# Fitting a minibinder to a cyclophilin-like surface

How can a small helical protein grip a surface where aromatic rings, acidic side chains and bare backbone lie side by side? This site on a cyclophilin-like domain-containing protein from Williamsia offers tyrosines and a phenylalanine to cover, acids to accommodate, and glycines that provide little besides main-chain atoms. The effects described here, structures and outcomes alike, are computed predictions and may not reflect real binding.

Target sequence: MRINGSATLLLAVLAVGACASGTGSEVTQPEPTSPTTSTPTAGGPRACAGSETSTPIRIRFGGTMLTGSLDTSPAARALRDRLPITVAATDYGGVEKTAEIPALPMVDMPAGADPEPGTLGYYAPDRVLVFYYGDVGYFPGIAALGRFTDTDGVVATATGAVTVTVELDC

Starting binder: DLEKLKKSRPKNPYGGRMIIYLKREFKLYKKKGNIEKMKEVLEEMKEVIEHLKKDKGEDDEITQHSKKIYKELYEEYEKEIKKQ

Predicted structure:
């Protein structure tokens, strides 16, 4: 009997055809309204795709909105594809704010970096997204992902855990 | 400021970011002329490096770079001793 499991009566699938008694739906040609220009998704992907050399982002750091960008490195593209994200950042060493994130792929990334203040980075050994605001120097395992602009210096002066959102700016 | 720096001390006492933290702590004690604390920081850094060797191996880039930092800071410490 269980051998008849292959009876493929999974033909419940075939009943699908009958469910398509919404045959009339197929004639709902109103969907031809996806003229290239009126495609609802044209704004989102097209706007961000227009940034072939970098991806604009905005960063809500606590109560302050910062602007920035992601570069085109493999790890930066992987982060881009996860946006929007919300994380909790805390200070480490008086030079950076860090927030745990799921691991980013490090294939084809440099062995390390010397991030300048204003670098958005990733420290692979600890799997943390990093907002650099002080001088760290070169260290292996740091990946630079992009930049942020912090006119009021809120990244450096924030205390305690800070809620941070990162999203596409398009 | 040493008090602000100490509040930012890494939770992982034996990771690569602890090396970065200790380097900053060393530089602040050097600016204050506190030779004894500079030495204590170097001793702690050496312990962190021993843990990095065991955890990541002697040839790992983090281990090797940390040893380079230690050597550079030790040379700075020796110069401060000679000024005494």
């Amino acid at each position: 009997m269980r051998i008849n499991g292959s009876a493929t009566l999974l033909l419940a699938v075939l009943a699908v055809g009958a469910c398509a008694s919404g045959t009339g739906s197929e004639v709902t040609q109103p969907e031809p309204t996806s003229p290239t220009t009126s495609t609802p998704t044209a704004g989102g992907p097209r706007a961000c795709a227009g940034s072939e050399t970098s991806t604009p982002i905005r960063i809500r750091f606590g109560g302050t909105m910062l602007t920035g960008s992601l570069d085109t490195s493999p790890a930066a593209r992987a982060l881009r594809d996860r946006l929007p994200i919300t994380v909790a950042a805390t200070d480490y060493g008086g030079v950076e704010k860090t927030a745990e994130i799921p691991a980013l792929p490090m294939v084809d990334m440099p062995a390390g970096a010397d991030p300048e203040p204003g670098t958005l980075g990733y420290y692979a050994p600890d799997r943390v997204l990093v907002f650099y605001y002080g001088d760290v120097g070169y260290f292996p395992g740091i990946a630079a992902l992009g930049r942020f602009t912090d006119t009021d210096g809120v990244v450096a002066t924030a205390t305690g855990a800070v809620t941070v959102t990162v999203e596409l700016d398009c | 400021d040493l008090e602000k720096l100490k509040k930012s001390r890494p939770k992982n006492p034996y990771g690569g970011r602890m090396i970065i933290y200790l380097k900053r702590e060393f530089k602040l004690y050097k600016k204050k002329g506190n030779i004894e604390k500079m030495k204590e920081v170097l001793e702690e850094m050496k312990e962190v490096i021993e843990h990095l060797k065991k955890d990541k191996g002697e040839d790992d880039e983090i281990t090797q770079h940390s040893k380079k930092i230690y050597k550079e800071l030790y040379e700075e410490y020796e110069k401060e001793i000679k000024k005494q």

The binder has 84 residues, so every higher residue number belongs to the target. Binder helix 1 lies against target D91 through G93, helix 2 reaches from Y92 to F139, and helix 4 meets the loop from Y138 to P140. Each step makes substitutions in the incumbent, the best design so far, and is judged against it.

## Around the target's acidic residues

Step 1 makes S8D/H65E. Binder S8 hydrogen-bonds to target D91 and lies against Y92 and G93, while H65 rests on the Y138 loop and bonds to its backbone. The change is predicted to decrease the binder's affinity. D8 puts negative charge beside D91 and loses the hydrogen bond to it, and E65 keeps the loop packing without the bond to Y138. Either could contribute.

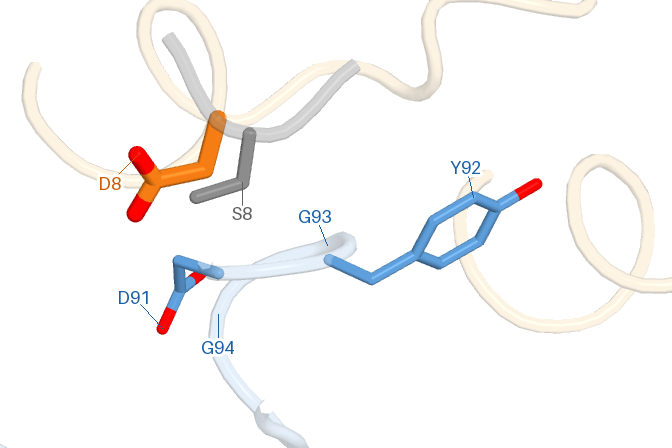
S8D beside target D91, Y92 and G93, with the old side chain gray, the new one orange and target residues blue. The close-ups each come from a single predicted structure, whose polar contacts are dashed; the text counts only contacts that most of the models share.

Step 2 tries S8A/R17M, again replacing the serine bonded to D91. Binder R17 packs against target Y92 and Y123, forms salt bridges with E96 and D126, and hydrogen-bonds to T98. Our model suggests that recognition is essentially unaffected. A8 retains the backbone bond to G93, and M17 still touches the tyrosines. Packing may therefore matter more here than the lost polar contacts. The incumbent stays.

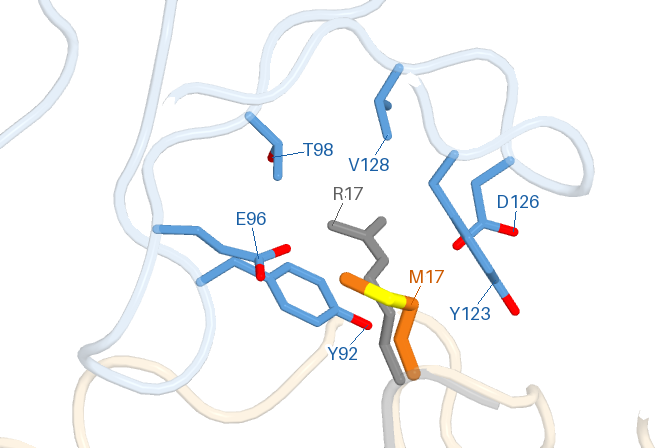
R17M among target Y92, E96, Y123 and D126.

Step 3 combines R17M with E61R, replacing the salt-bridging arginine and a helix 4 glutamate that touches target P140. In silico, affinity declines relative to the incumbent. M17 behaves as before, and R61 reaches A111 as well as P140. Suspicion falls on R61, perhaps because positive charge is unfavorable near the start of a helix, although S8A may have masked a cost of M17 earlier.

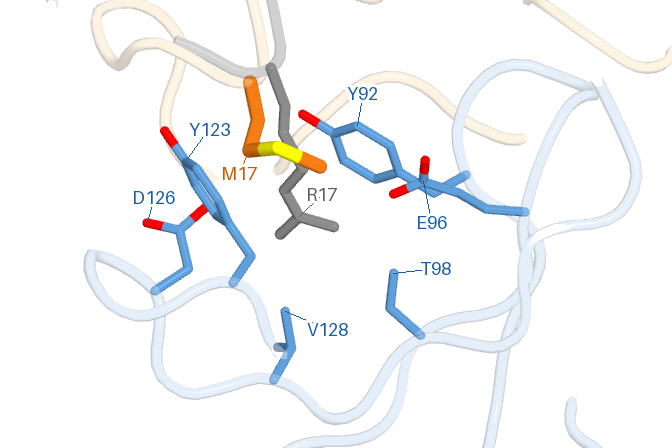
R17M with target Y92, E96, T98, Y123 and D126.

## The face against Y123 and F139

Step 4 makes G16A/E61S. Binder G16 grazes target Y123 and F139, and E61 rests on P140. The prediction is that binding goes down. The variant cannot be placed reliably, so its contacts offer no explanation, though even a methyl group might crowd the rings beside position 16.

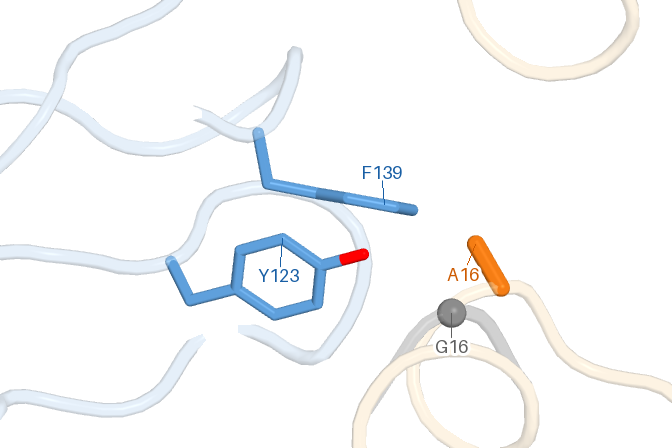
G16A beside target Y123 and F139.

Step 5 introduces R17K/I62V. R17 spans the target's tyrosines and acids, while binder I62 packs against F139 and P140. The modelled complex seems far more loosely bound, and its arrangement is uncertain. Both substitutions look conservative, but lysine lacks arginine's flat guanidinium group and valine has less reach than isoleucine. Their effects cannot be separated.

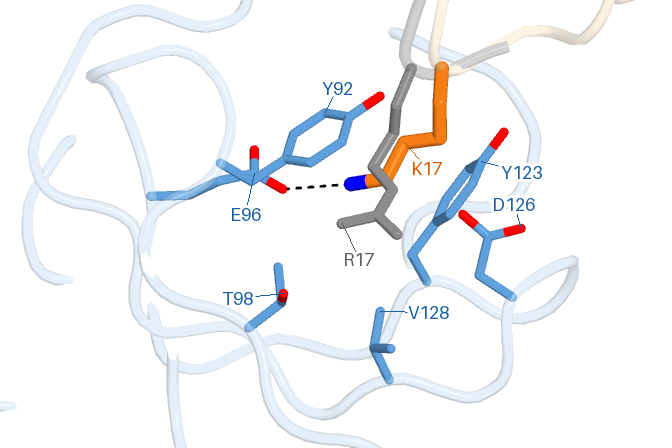
R17K with target Y92, E96, Y123 and D126.

Step 6 tests G16P/I20P in helix 2, where G16 skims Y123 and F139, and I20 covers target V136 and F139. The change is expected to decrease affinity sharply. No dependable binding arrangement emerges. Proline cannot donate a backbone hydrogen bond, so it may distort the helix, particularly at position 20.

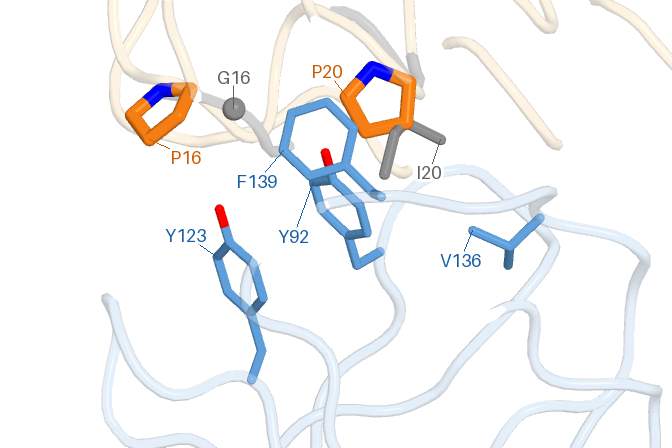
G16P and I20P near target Y123, V136 and F139.

Step 7 pairs I20P with R24L. I20 contacts V136 and F139, while binder R24 touches target V95 and hydrogen-bonds to the G93 backbone. Our model suggests that the pair hinders recognition. P20 keeps only F139, and L24 packs on G93 and V95 without the hydrogen bond. Elsewhere, binder K4 gains G94 and I62 loses P140. A proline within the helix is again a plausible cause.

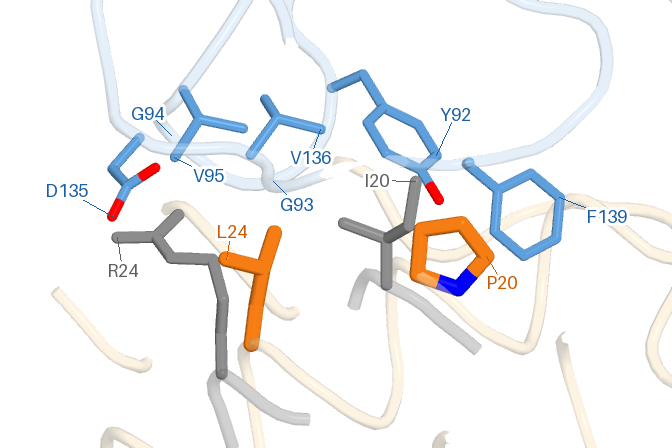
I20P and R24L against target G93, V95, V136 and F139.

## The rim at G94 and V95

Step 8 makes K4R/K6L/R24L/I81V. Of these binder residues, only R24 has steady target contacts, at G93 and V95. In silico, affinity improves, and this variant becomes the incumbent. R4 packs against target D91 and G94 and hydrogen-bonds to Y133 and the A156 backbone, despite the nearby positive charge of K97. L24 offers V95 a nonpolar partner, while L6 and V81 make no lasting contact. Packing of I20 on V136 and I62 on P140 is lost. R4 and L24 are plausible contributors, but neither is isolated.

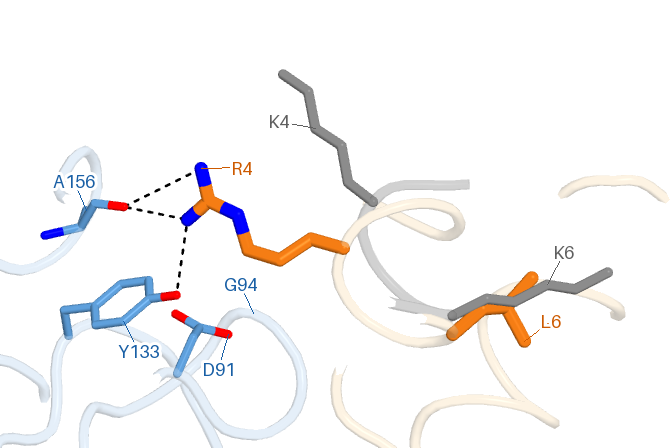
K4R and K6L, with target D91, G94, Y133 and A156.

Step 9 tries L24F/E61D, changing the binder residues on target V95 and P140. The call from the model is that binding is down. F24 touches V136 as well as V95, D61 stays on P140, and I62 regains P140, but R4 loses G94. The ring may shift the rim unfavorably, although the contacts give no clear explanation.

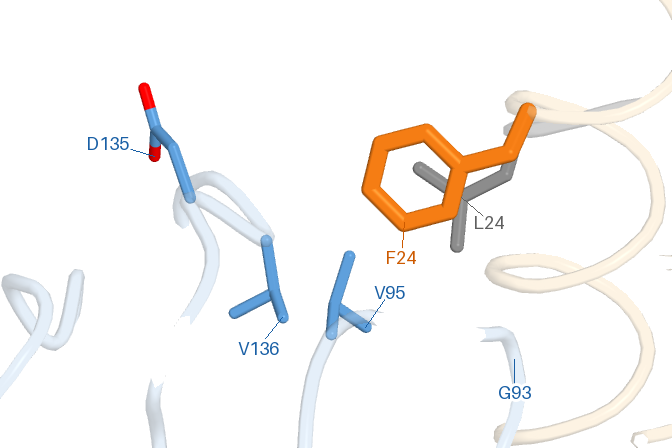
L24F beside target V95 and V136.

Step 10 makes R4E/R17K/I20Y/H65F. R4 bonds to Y133 and A156, R17 pairs with E96 and D126, I20 touches F139, and H65 bonds to the Y138 backbone. The predicted complex seems much more loosely bound, with no trustworthy placement. Charge reversal near D91, added bulk beside F139 and loss of histidine's hydrogen bonding could all contribute.

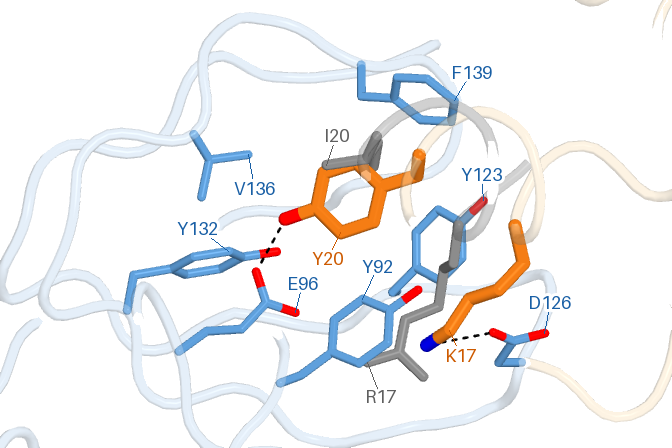
R17K and I20Y near target E96, D126, V136 and F139.

## Helix 4 and the P140 loop

Step 11 introduces K56Y/E61P. Binder K56, in helix 3, has no steady target contact, and E61 lies on P140. The change is predicted to increase affinity, and both substitutions join the incumbent. Y56 brushes target P125, and P61 keeps P140. I20 regains V136, and S8 regains its D91 bond and G93 packing, while S8 and R17 each give up a contact with Y92. Proline often suits the first turn of a helix and may steady this one, though Y56 could also help.

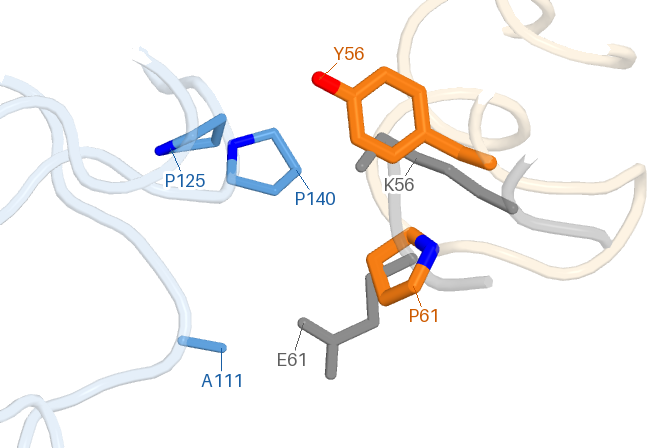
K56Y and E61P near target A111, P125 and P140.

Step 12 makes L5T/N12Y/M18F/I62F. Binder L5 packs on target G93, N12 and M18 graze Y92, and I62 now sits against P125, F139 and P140. Our model suggests that recognition is severely hindered. T5 only skims G93, Y12 makes no steady contact, and the F18 backbone bonds to Y92. F62 keeps the same partners, but P61 loses P140. The larger ring may displace its neighbor, one possible cause among several.

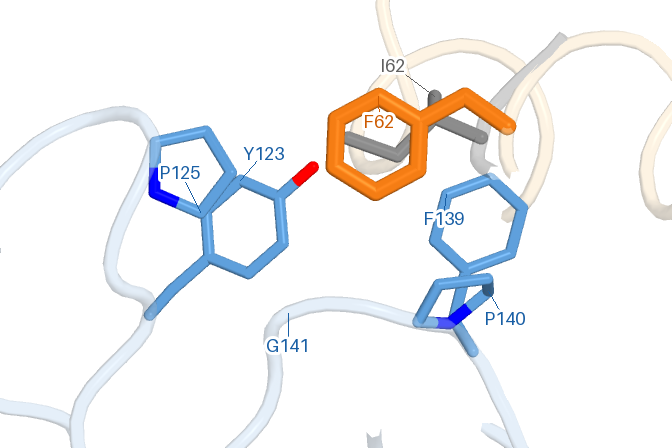
I62F against target P125, F139 and P140.

Step 13 tests R4S/G16L/I20Y/H65F. In the incumbent, R4 lightly touches G94, Y133 and A156, while G16, I20 and H65 surround target F139. In silico, affinity falls far below the incumbent's. The binder's position is unresolved, but enlarging several side chains around the same ring plausibly overfills the space.

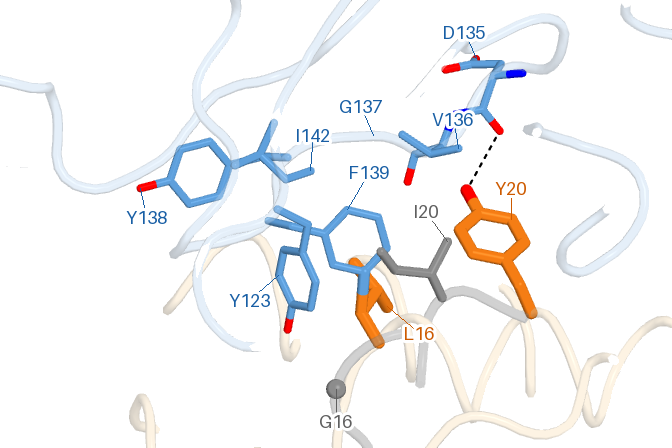
G16L and I20Y around target Y123, V136 and F139.

## Along the D91 and Y92 strand

Step 14 makes R17H/M18W. Binder R17 contacts the target's tyrosines, E96 and D126, while M18 just reaches Y92. Predicted binding is down. H17 retains the tyrosine packing and hydrogen-bonds to E96, and new backbone bonds link H17 to Y92 and Y123, and W18 to Y92. The salt bridges vanish, but they also did in step 2 without a net penalty, so ring shape or tryptophan's bulk may matter instead.

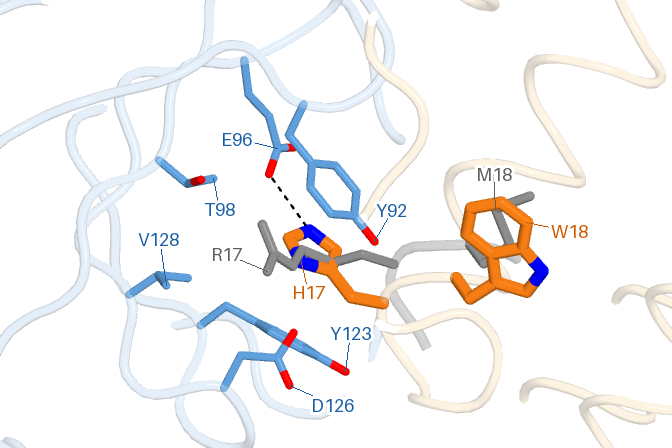
R17H and M18W near target Y92, E96, Y123 and D126.

Step 15 tries R4K/P10G/L24K/P61L. R4 skims G94, Y133 and A156, and binder P10, L24 and P61 pack on target Y92, V95 and P140, respectively. The computed complex seems more loosely bound. K4 has no steady contact, G10 only grazes Y92, K24 stays on V95, and L61 brushes A111 and P140. Removing the prolines may cost both rigidity and packing.

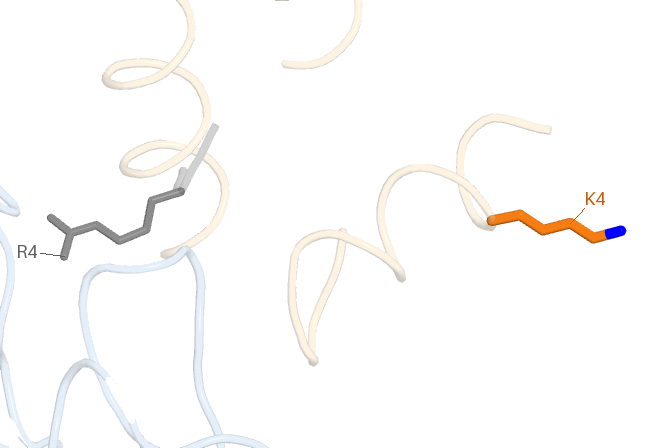
R4K with the old binder laid onto the new pose, where no target residue is close enough to be drawn.

Step 16 pairs R4K with Y21F. R4 has the same light contacts, and binder Y21 rests on target G93. The change is expected to leave affinity about the same, so the incumbent stays. K4 now packs on G94 and bonds to Y133 and the A156 backbone, while F21 only skims G93. Binder K23 gains a bond to the V136 backbone, and S8 loses its bond to D91. Lysine can apparently serve at position 4, which suggests that step 15 suffered from its other substitutions.

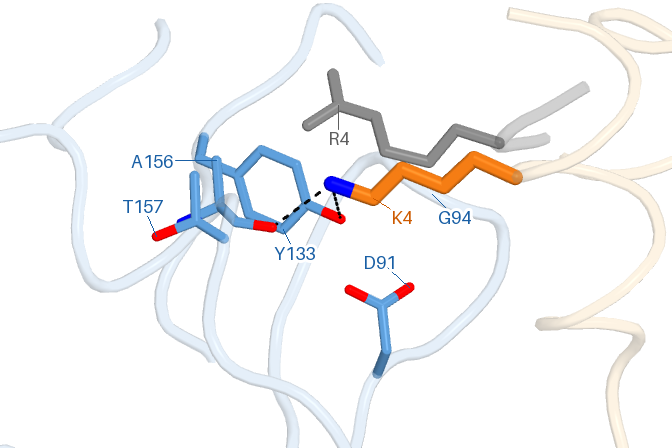
R4K near target D91, G94, Y133 and A156.

Step 17 makes S8E/L28A. S8 hydrogen-bonds to target D91 and the G93 backbone, while binder L28 has no steady target contact. Our model suggests that recognition is greatly enhanced, making this the incumbent. E8 keeps the backbone bond and extends its packing to G94, and A28 remains off the target. K23 bonds to the V136 backbone, while L5 loses G93. E8 brings like charge close to D91, as D8 did, so charge alone cannot explain step 1. Glutamate's length may let it pack while easing the repulsion, or A28 may act through the binder's fold.

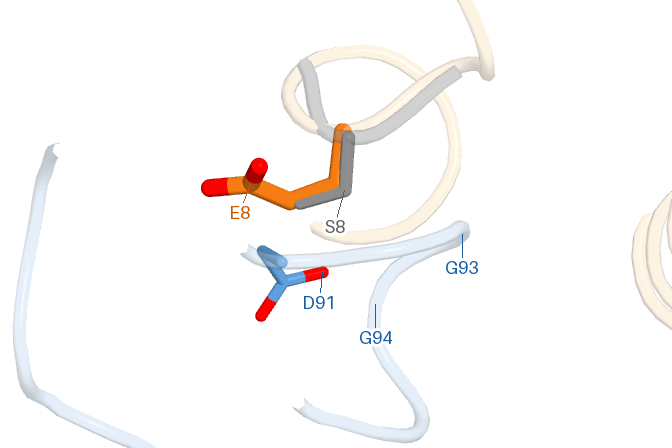
S8E against target D91, G93 and G94.

Step 18 introduces R17W/I20D. R17 lies among Y92, Y123, E96 and D126, and I20 covers V136 and F139. In silico, affinity drops far below that of the incumbent. No reliable placement is found. Tryptophan may be too broad for position 17, and aspartate would put charge against a nonpolar patch.

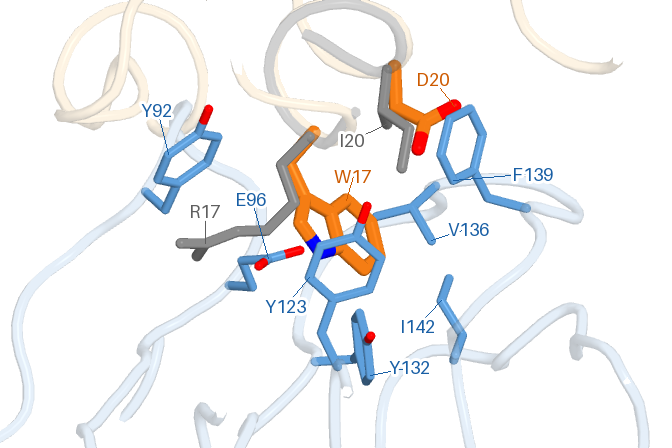
R17W and I20D laid onto the earlier design's pose, near target Y92, Y123, V136 and F139.

## The whole interface

The best design comes from step 17 and carries K4R/K6L/S8E/R24L/L28A/K56Y/E61P/I81V. It is predicted to bind far better than the start, with a confidently modelled interface.

Final binder: DLERLLKERPKNPYGGRMIIYLKLEFKAYKKKGNIEKMKEVLEEMKEVIEHLKKDYGEDDPITQHSKKIYKELYEEYEKEVKKQ

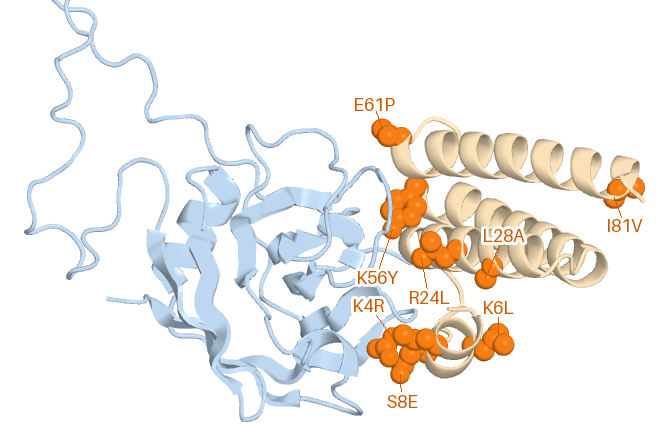
The final complex, with the target pale blue, the binder pale orange and side chains that differ from the start as orange spheres.

The predictions favor a close nonpolar fit around target F139, supplied by binder isoleucines 19, 20, 62 and 69, with a small G16 alongside and H65 bonding to the Y138 backbone. They favor proline at 61 against P140, proline at 10 against Y92, and leucine at 24 on V95. Position 17 suits a long, flexible side chain across Y92 and Y123: arginine adds salt bridges to E96 and D126, although methionine is tolerated in one pairing. At the rim, they favor arginine or lysine at 4, reaching Y133 and A156, and a backbone bond from position 8 to G93, with glutamate there in the best design.

Because substitutions always come in groups, the cautions are provisional. The predictions argue against proline or charge at 20, extra bulk around F139, and lysine or rings at 17.